User: How does an antibody grip a site where acidic side chains, which are costly to pull out of water, lie among greasy ones? My target is a PqqD family protein from Bacillales, and my binder is an antibody Fv.

Target sequence: MKPSRDVFVQYRVINGIKYIMKNYKVFQLDEIGEMIWDSLDGETTLQQIAEKVANTYDVDVETVHNDVEVYIQELLEKKLIEVE

Starting binder: VH: EVQLLESGGGLVQPGGSLRLSCAASGFTFNTGGASWVRQAPGKGLEWVSSIYFHNGRTYYADSVKGRFTISRDNSKNTLYLQMNSLRAEDTAVYYCARLTPTPGGVFYVMDVWGQGTTVTVSS VL: QAVLTQPASLSASPGASASLTCTLRSGINVGKKFIYWYQQKPGSPPQYLLRYHSDSLKQQGSGVPSRFSGSKDASANAGILLISGLQSEDEADYYCMILHKSGWVFGGGTKLTVL

Structure prediction before any mutation:
Amino acid sequence: MKPSRDVFVQYRVINGIKYIMKNYKVFQLDEIGEMIWDSLDGETTLQQIAEKVANTYDVDVETVHNDVEVYIQELLEKKLIEVE
Amino acid sequence: EVQLLESGGGLVQPGGSLRLSCAASGFTFNTGGASWVRQAPGKGLEWVSSIYFHNGRTYYADSVKGRFTISRDNSKNTLYLQMNSLRAEDTAVYYCARLTPTPGGVFYVMDVWGQGTTVTVSS
Amino acid sequence: QAVLTQPASLSASPGASASLTCTLRSGINVGKKFIYWYQQKPGSPPQYLLRYHSDSLKQQGSGVPSRFSGSKDASANAGILLISGLQSEDEADYYCMILHKSGWVFGGGTKLTVL
């Protein structure tokens, strides 16, 4: 799976809090969420994203992969990203 | 309101088997996960096992690998822990806990815990 | 060699502050880890208090008063739970926890006495 950001999703900072939004669907980004969002370029796999997060926070990649899958599914559900 | 209720504890002989249940209400097993955590009498907390609902993956502490199996029945909204080849050191209160992703982020938290059920492994 | 080490007990007076430490084993860098904190009163299940990685990556548990806060002491390789304005109901066991490799690991717990 190589997810890509929807090209018309808006990025906003409101009172220091980072958001992505489209059609009344709002998704808050913390530092990890922003790291993942920035990786959604249509060429980076879920495994590669999980490896980046796992290295940053010193956790086995397989464990992080579960969290990344859930996060990506949530973005897909809100139609903020696409997959081929 | 999210609630978890464990049952199935009791007295069992070494080498025996026991199945614990954790009835869940207020959420479904479609996202997130659940864990079993135990506490031996007068001791601290020990993580035992987790299951992640979206992909069904399971993880176990080394102390229970090959003996315990975590599972779920979505139609009954119930989590299970099958415990085989029980040993005296498995004597503990067993808690189930919900694994919840944090809003806007990654990494789960065990935020809601049941009351626990007591397992005693004794000759 | 324990993954997480907590002092067995700590005492503090009502109204004062308590600083509870959770020291990580050599070779595990506290700077990378989320440190989770749980409170447990006798006869009750643990309750989630908070987790702390950094000021930009932290979360307070639902209904947990702001007088509970997390921090880190990098020089000691330790997570810290600060409880300010101590109340008698804060007397409890406190556990830290991390995600390590593929599993969760708890510290041995600290019994906090408020006297």

Model: It has to cover the nonpolar surface while leaving each acid either wet or paired with a polar partner. The structures and binding effects described here may be plausible, but all are computed, not measured. Numbering runs sequentially along each chain, not by an antibody scheme. Each trial is compared with the parent sequence, the best design up to that point.

User: What happens to affinity when light leucine 57 goes to asparagine?

Model: Predicted affinity falls. In CDR-L2, light Leu57 rests against target Asp30, Glu31, Ile32 and Tyr57. Asparagine only grazes that patch, and neighboring light Ser56 loses its hydrogen bond to target Glu31. A polar amide is probably a poor cover for this partly greasy surface, so leucine stays.

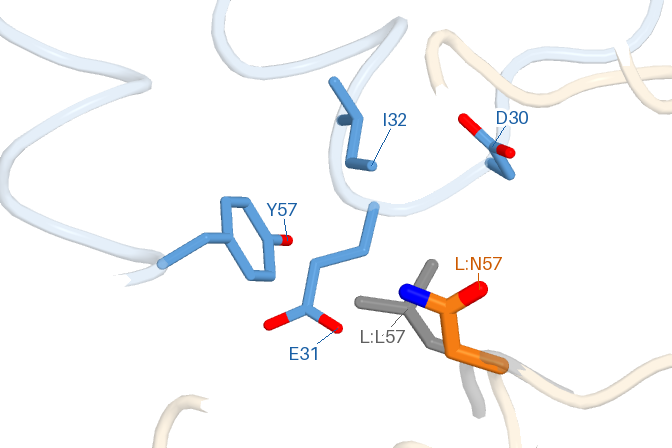
Light leucine 57 to asparagine, with the old side chain gray, the new one orange, and target Asp30, Glu31, Ile32 and Tyr57 blue. Each close-up shows one of several predicted models, with close polar atoms joined by dashes; the discussion ignores those that don't recur across predictions.

User: Is heavy tyrosine 52 to histidine likely to make the binder stickier?

Model: No, predicted binding is about unchanged. In CDR-H2, heavy Tyr52 leans on target Asn66, which the smaller histidine hardly reaches. Heavy His54 and Asn55 also lose their hydrogen bonds to target Glu69, while packing appears elsewhere against target Glu62 and Thr56. These shifts may cancel, and the swap is not kept.

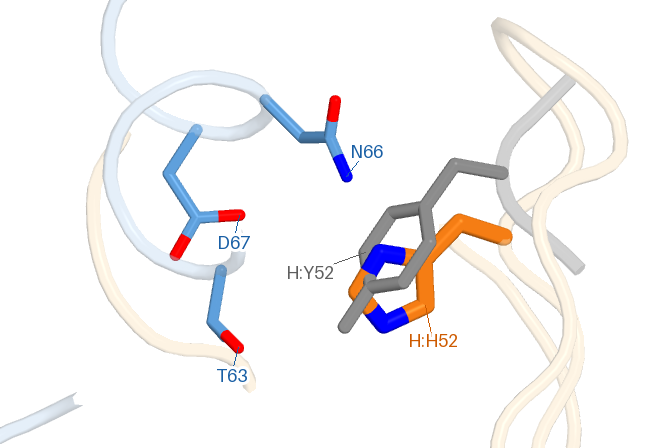
Heavy tyrosine 52 to histidine, beside target Thr63, Asn66 and Asp67.

User: Would ordering heavy arginine 57 to alanine give me a better binder?

Model: No, an equivalent one is predicted. This CDR-H2 arginine forms a salt bridge with target Glu62, whereas alanine merely brushes target Asn66. The bridge seems to add little, perhaps because water competes for both charges. The parent sequence stands.

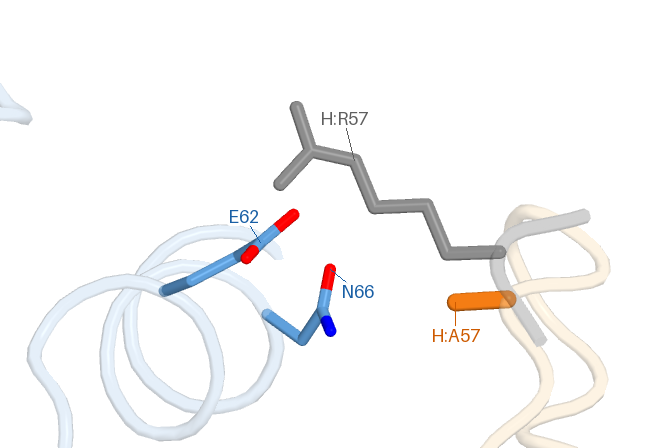
Heavy arginine 57 to alanine, near target Glu62 and Asn66.

User: Which direction does binding move with heavy glycine 105 to isoleucine?

Model: Downward, in the prediction, so glycine stays. At this CDR-H3 position both residues only skim target Asp30 and Tyr71, and the contacts do not explain the loss.

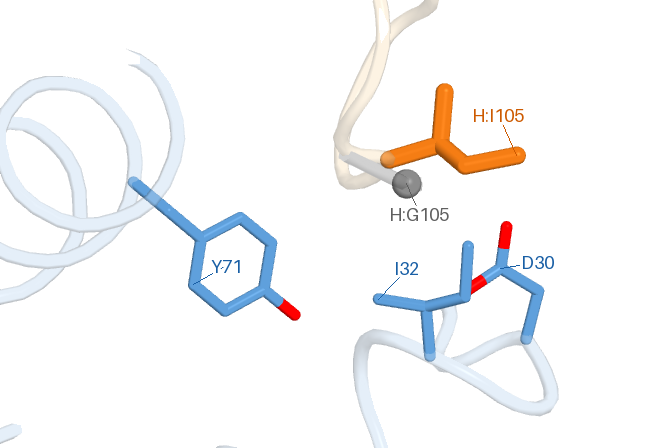
Heavy glycine 105 to isoleucine, with target Asp30, Ile32 and Tyr71.

User: Is heavy glycine 105 to alanine an upgrade?

Model: No, a predicted downgrade, with the same faint contacts. Since even a methyl group is unwelcome, the loop may need a backbone shape that glycine adopts more easily than other residues. Glycine is retained.

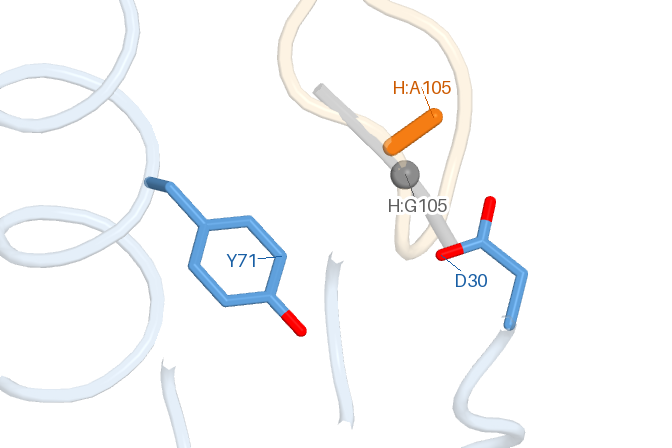
Heavy glycine 105 to alanine, with target Asp30 and Tyr71.

User: After light leucine 99 to tryptophan, does the binder attach better?

Model: Yes, it is predicted to attach better. In CDR-L3, leucine lies against target Val59 and Thr63. Tryptophan gives up the valine, keeps the threonine and hydrogen-bonds to target Asp60. Its ring offers both a packing surface and an NH donor, which plausibly suits this acidic edge. Heavy Tyr59 also gains a hydrogen bond to target Thr63, although heavy Tyr52 and His54 lose some packing. The swap joins the parent sequence.

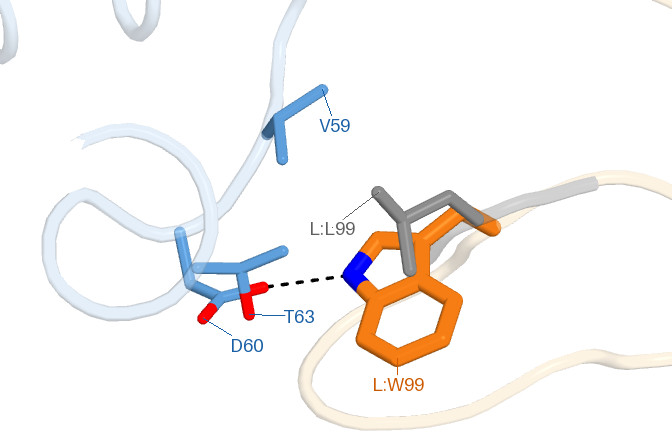
Light leucine 99 to tryptophan, beside target Val59, Asp60 and Thr63.

User: What happens to affinity with light leucine 57 to asparagine in this new background?

Model: Computed affinity falls again. This time asparagine hydrogen-bonds to target Glu31 and Tyr57, but leucine's packing against target Asp30, Ile32 and Tyr57 is gone, as is the bond from light Ser56 to target Glu31. The new polar bonds apparently cannot repay those losses, and leucine stays.

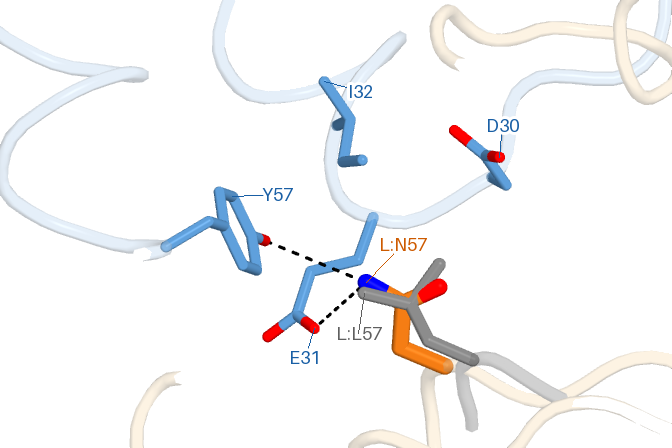
Light leucine 57 to asparagine, among target Asp30, Glu31, Ile32 and Tyr57.

User: Is heavy valine 106 to leucine likely to make it stickier?

Model: No, it is expected to bind much as before. In CDR-H3, valine sits against target Ile32, Asp67 and Tyr71. Leucine preserves those contacts and extends to target Ile36, but the added reach brings no evident benefit. Valine remains.

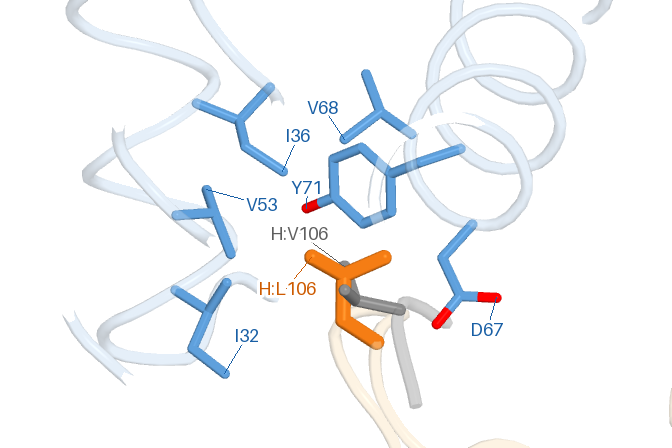
Heavy valine 106 to leucine, with target Ile32, Ile36, Val53, Asp67, Val68 and Tyr71.

User: Would ordering heavy phenylalanine 29 to aspartate give me a better binder?

Model: Yes, a better binder is predicted. Neither residue at this CDR-H1 position makes lasting contact with the target, so the contacts offer no explanation. An indirect effect on loop shape is possible, but that is a guess. The parent sequence now carries heavy Asp29 along with light Trp99.

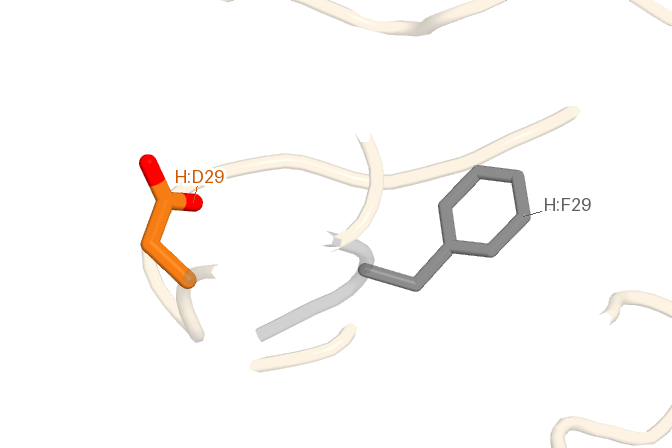
Heavy phenylalanine 29 to aspartate, with the old binder laid onto the new pose and no target residue close enough to draw.

User: Which way does binding move with light leucine 57 to glycine?

Model: Sharply downward, by prediction. Leucine's packing across target Asp30, Glu31, Ile32 and Tyr57 gives way to just a backbone hydrogen bond to target Glu31. CDR-H3 picks up contacts, including a hydrogen bond from heavy Thr102 to target Asp30, but these seem no substitute for the missing side chain. The swap is dropped.

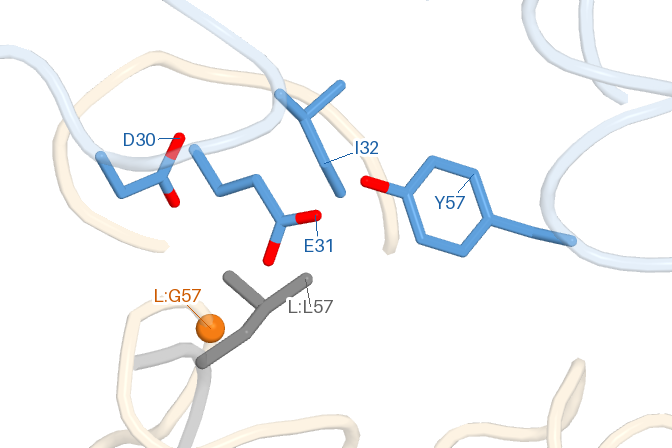
Light leucine 57 to glycine, beside target Asp30, Glu31, Ile32 and Tyr57.

User: Is heavy proline 101 to arginine an upgrade?

Model: Yes, a predicted upgrade. This CDR-H3 proline has no stable contact with the target. Arginine lies along target Val70 and forms a salt bridge with target Glu74, so its hydrocarbon stem and charged tip appear to match a greasy spot beside an acid. Heavy Thr31 also settles against target Val70, and heavy Phe107 against target Val53. Heavy Arg101 enters the parent sequence.

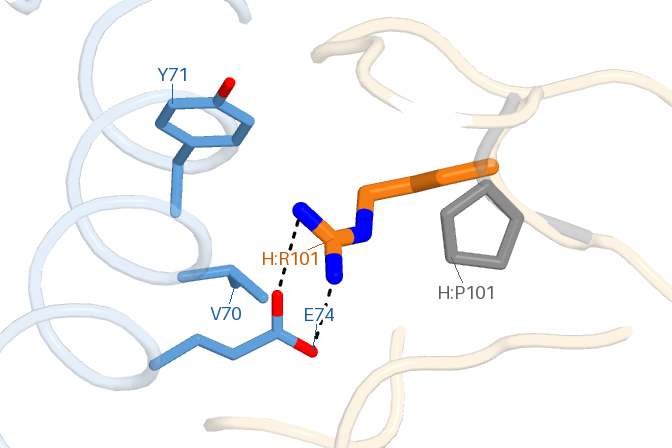
Heavy proline 101 to arginine, near target Val70, Tyr71 and Glu74.

User: Does the binder attach better after light serine 102 to arginine?

Model: No, modelled attachment is about as before. In CDR-L3, serine already hydrogen-bonds to target Asp60. Arginine presses against that residue and forms salt bridges with it and target Glu62. The cost of dehydrating the charges and fixing a flexible side chain may absorb the gain, and serine stays.

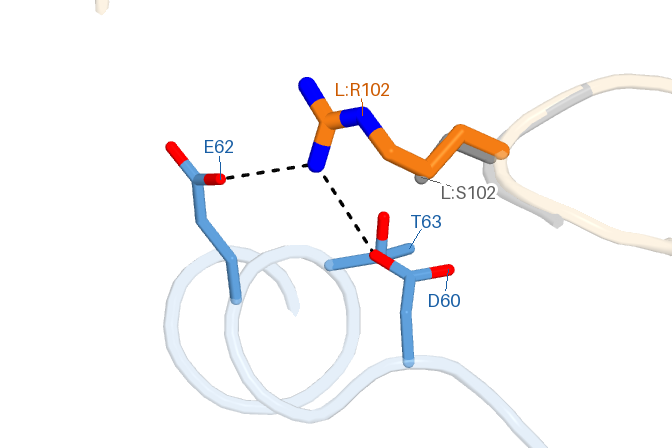
Light serine 102 to arginine, with target Asp60, Glu62 and Thr63.

User: What happens to affinity with light leucine 57 to lysine?

Model: Predicted affinity falls steeply. Lysine still lies against target Glu31 and Tyr57 and hydrogen-bonds to the tyrosine, but it loses leucine's hold on target Asp30 and Ile32. Heavy Phe107 also slips off target Val59 and Val64. Despite the nearby acids, this position appears to need nonpolar bulk, so leucine is kept.

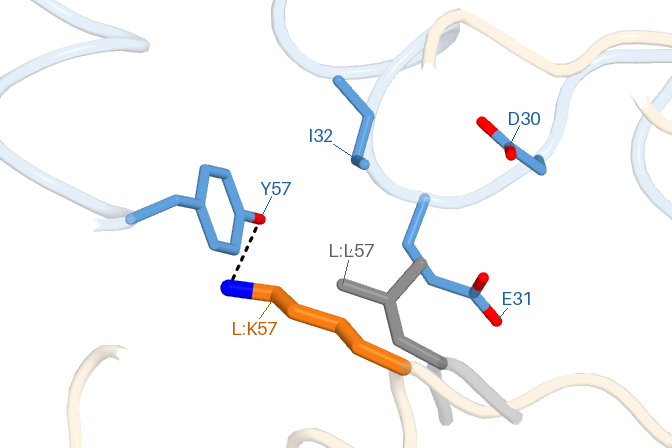
Light leucine 57 to lysine, among target Asp30, Glu31, Ile32 and Tyr57.

User: Is light serine 56 to asparagine likely to make the binder stickier?

Model: No, the prediction is essentially unchanged. This CDR-L2 serine hydrogen-bonds to target Glu31, while asparagine makes only glancing contact. That bond looks dispensable, which suggests that the asparagine swaps at light position 57 suffer mainly from lost packing. The parent sequence keeps serine.

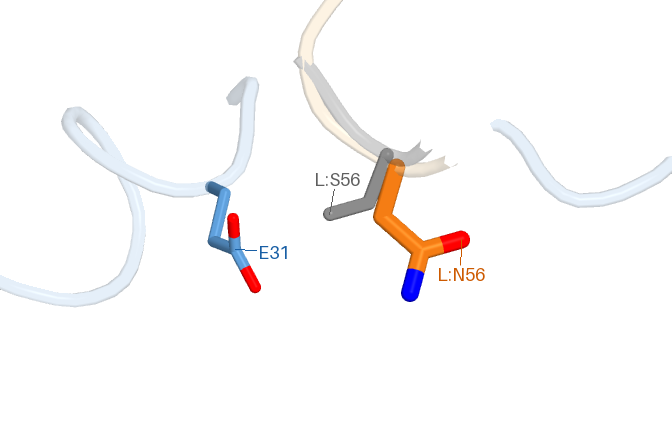
Light serine 56 to asparagine, next to target Glu31.

User: Would ordering heavy valine 106 to leucine on the current parent sequence give me a better binder?

Model: No, an equivalent binder is again expected. Leucine adds target Ile36 and Val68 to valine's contacts, but adjacent heavy Phe107 loses target Val53 and Val64. The neighbors may be trading space on the same greasy surface. Valine stays.

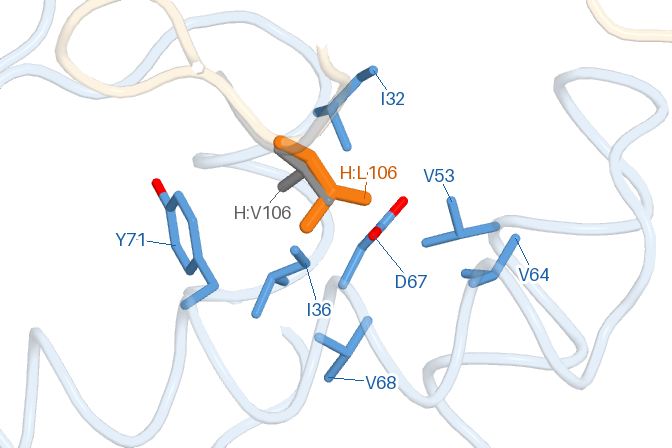
Heavy valine 106 to leucine, with target Ile32, Ile36, Val53, Val64, Asp67, Val68 and Tyr71.

User: Which direction does binding move with heavy arginine 101 to phenylalanine?

Model: Downward, as computed. Phenylalanine keeps contact with target Val70 and adds target Asp67, but the salt bridge to target Glu74 is lost. Arginine outdoes both proline and phenylalanine here, which suggests that its charge matters beyond its packing. It is retained.

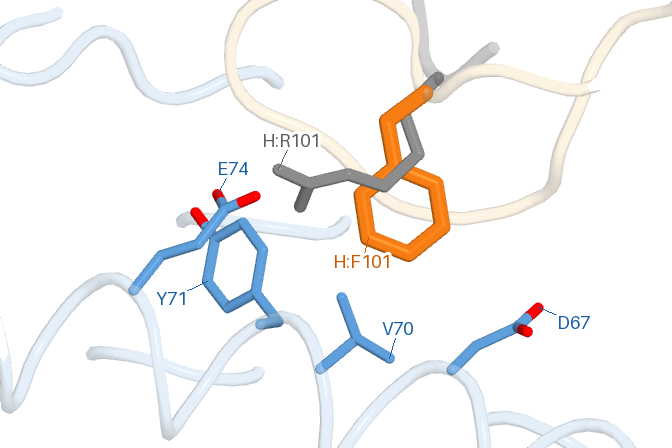
Heavy arginine 101 to phenylalanine, near target Asp67, Val70, Tyr71 and Glu74.

User: Is light lysine 32 to leucine an upgrade?

Model: No, more of a sidegrade in the prediction. This CDR-L1 lysine hydrogen-bonds to the backbone of target Asn55 and runs along target Thr56, Tyr57 and Asp58. Leucine holds only the contacts with target Tyr57 and Asp58, which may be the useful part. The swap is not adopted.

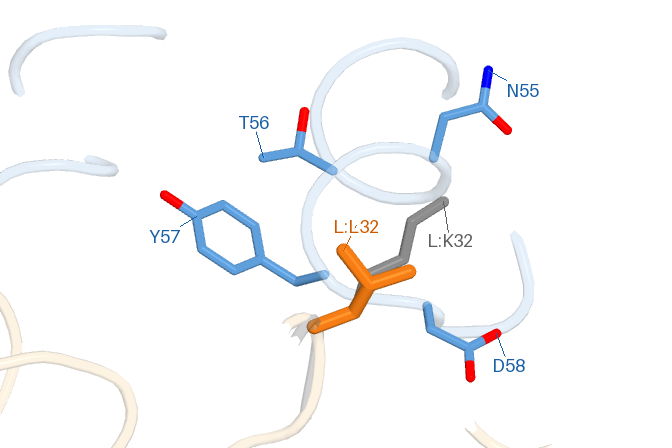
Light lysine 32 to leucine, beside target Asn55, Thr56, Tyr57 and Asp58.

User: Which design comes out best overall?

Model: The one combining light leucine 99 to tryptophan, heavy phenylalanine 29 to aspartate and heavy proline 101 to arginine. It is predicted to bind far better than the start, and its interface is modelled with confidence.

Final binder: VH: EVQLLESGGGLVQPGGSLRLSCAASGFTDNTGGASWVRQAPGKGLEWVSSIYFHNGRTYYADSVKGRFTISRDNSKNTLYLQMNSLRAEDTAVYYCARLTRTPGGVFYVMDVWGQGTTVTVSS VL: QAVLTQPASLSASPGASASLTCTLRSGINVGKKFIYWYQQKPGSPPQYLLRYHSDSLKQQGSGVPSRFSGSKDASANAGILLISGLQSEDEADYYCMIWHKSGWVFGGGTKLTVL

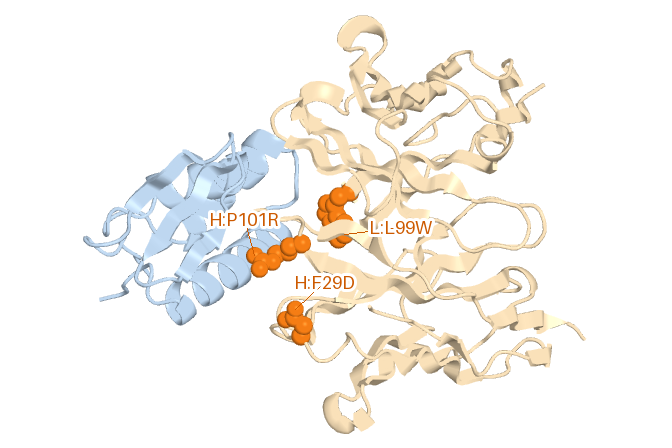
The whole final complex, with the target pale blue, the binder pale orange and the side chains that differ from the start as orange spheres.

User: What does this target want from a binder?

Model: The predictions favor nonpolar cover over target Ile32 and Tyr57. Light Leu57 is the clearest case, since asparagine, glycine and lysine all lose its packing on target Ile32 and all fare worse. Heavy Phe107 and light Phe34 cover the same patch, though no swap tests them, and heavy position 106 accepts valine or leucine.

Around that center, the predictions favor side chains that both pack and reach an acid: light Trp99 at target Thr63 and Asp60, and heavy Arg101 at target Val70 and Glu74. They also prefer aspartate to phenylalanine at heavy position 29, for no clear reason.

They argue against shrinking light Leu57 or making it polar, and against adding a side chain at heavy Gly105. Nor do they reward every salt bridge, since removing one at heavy position 57 or adding them at light position 102 leaves predicted binding about level.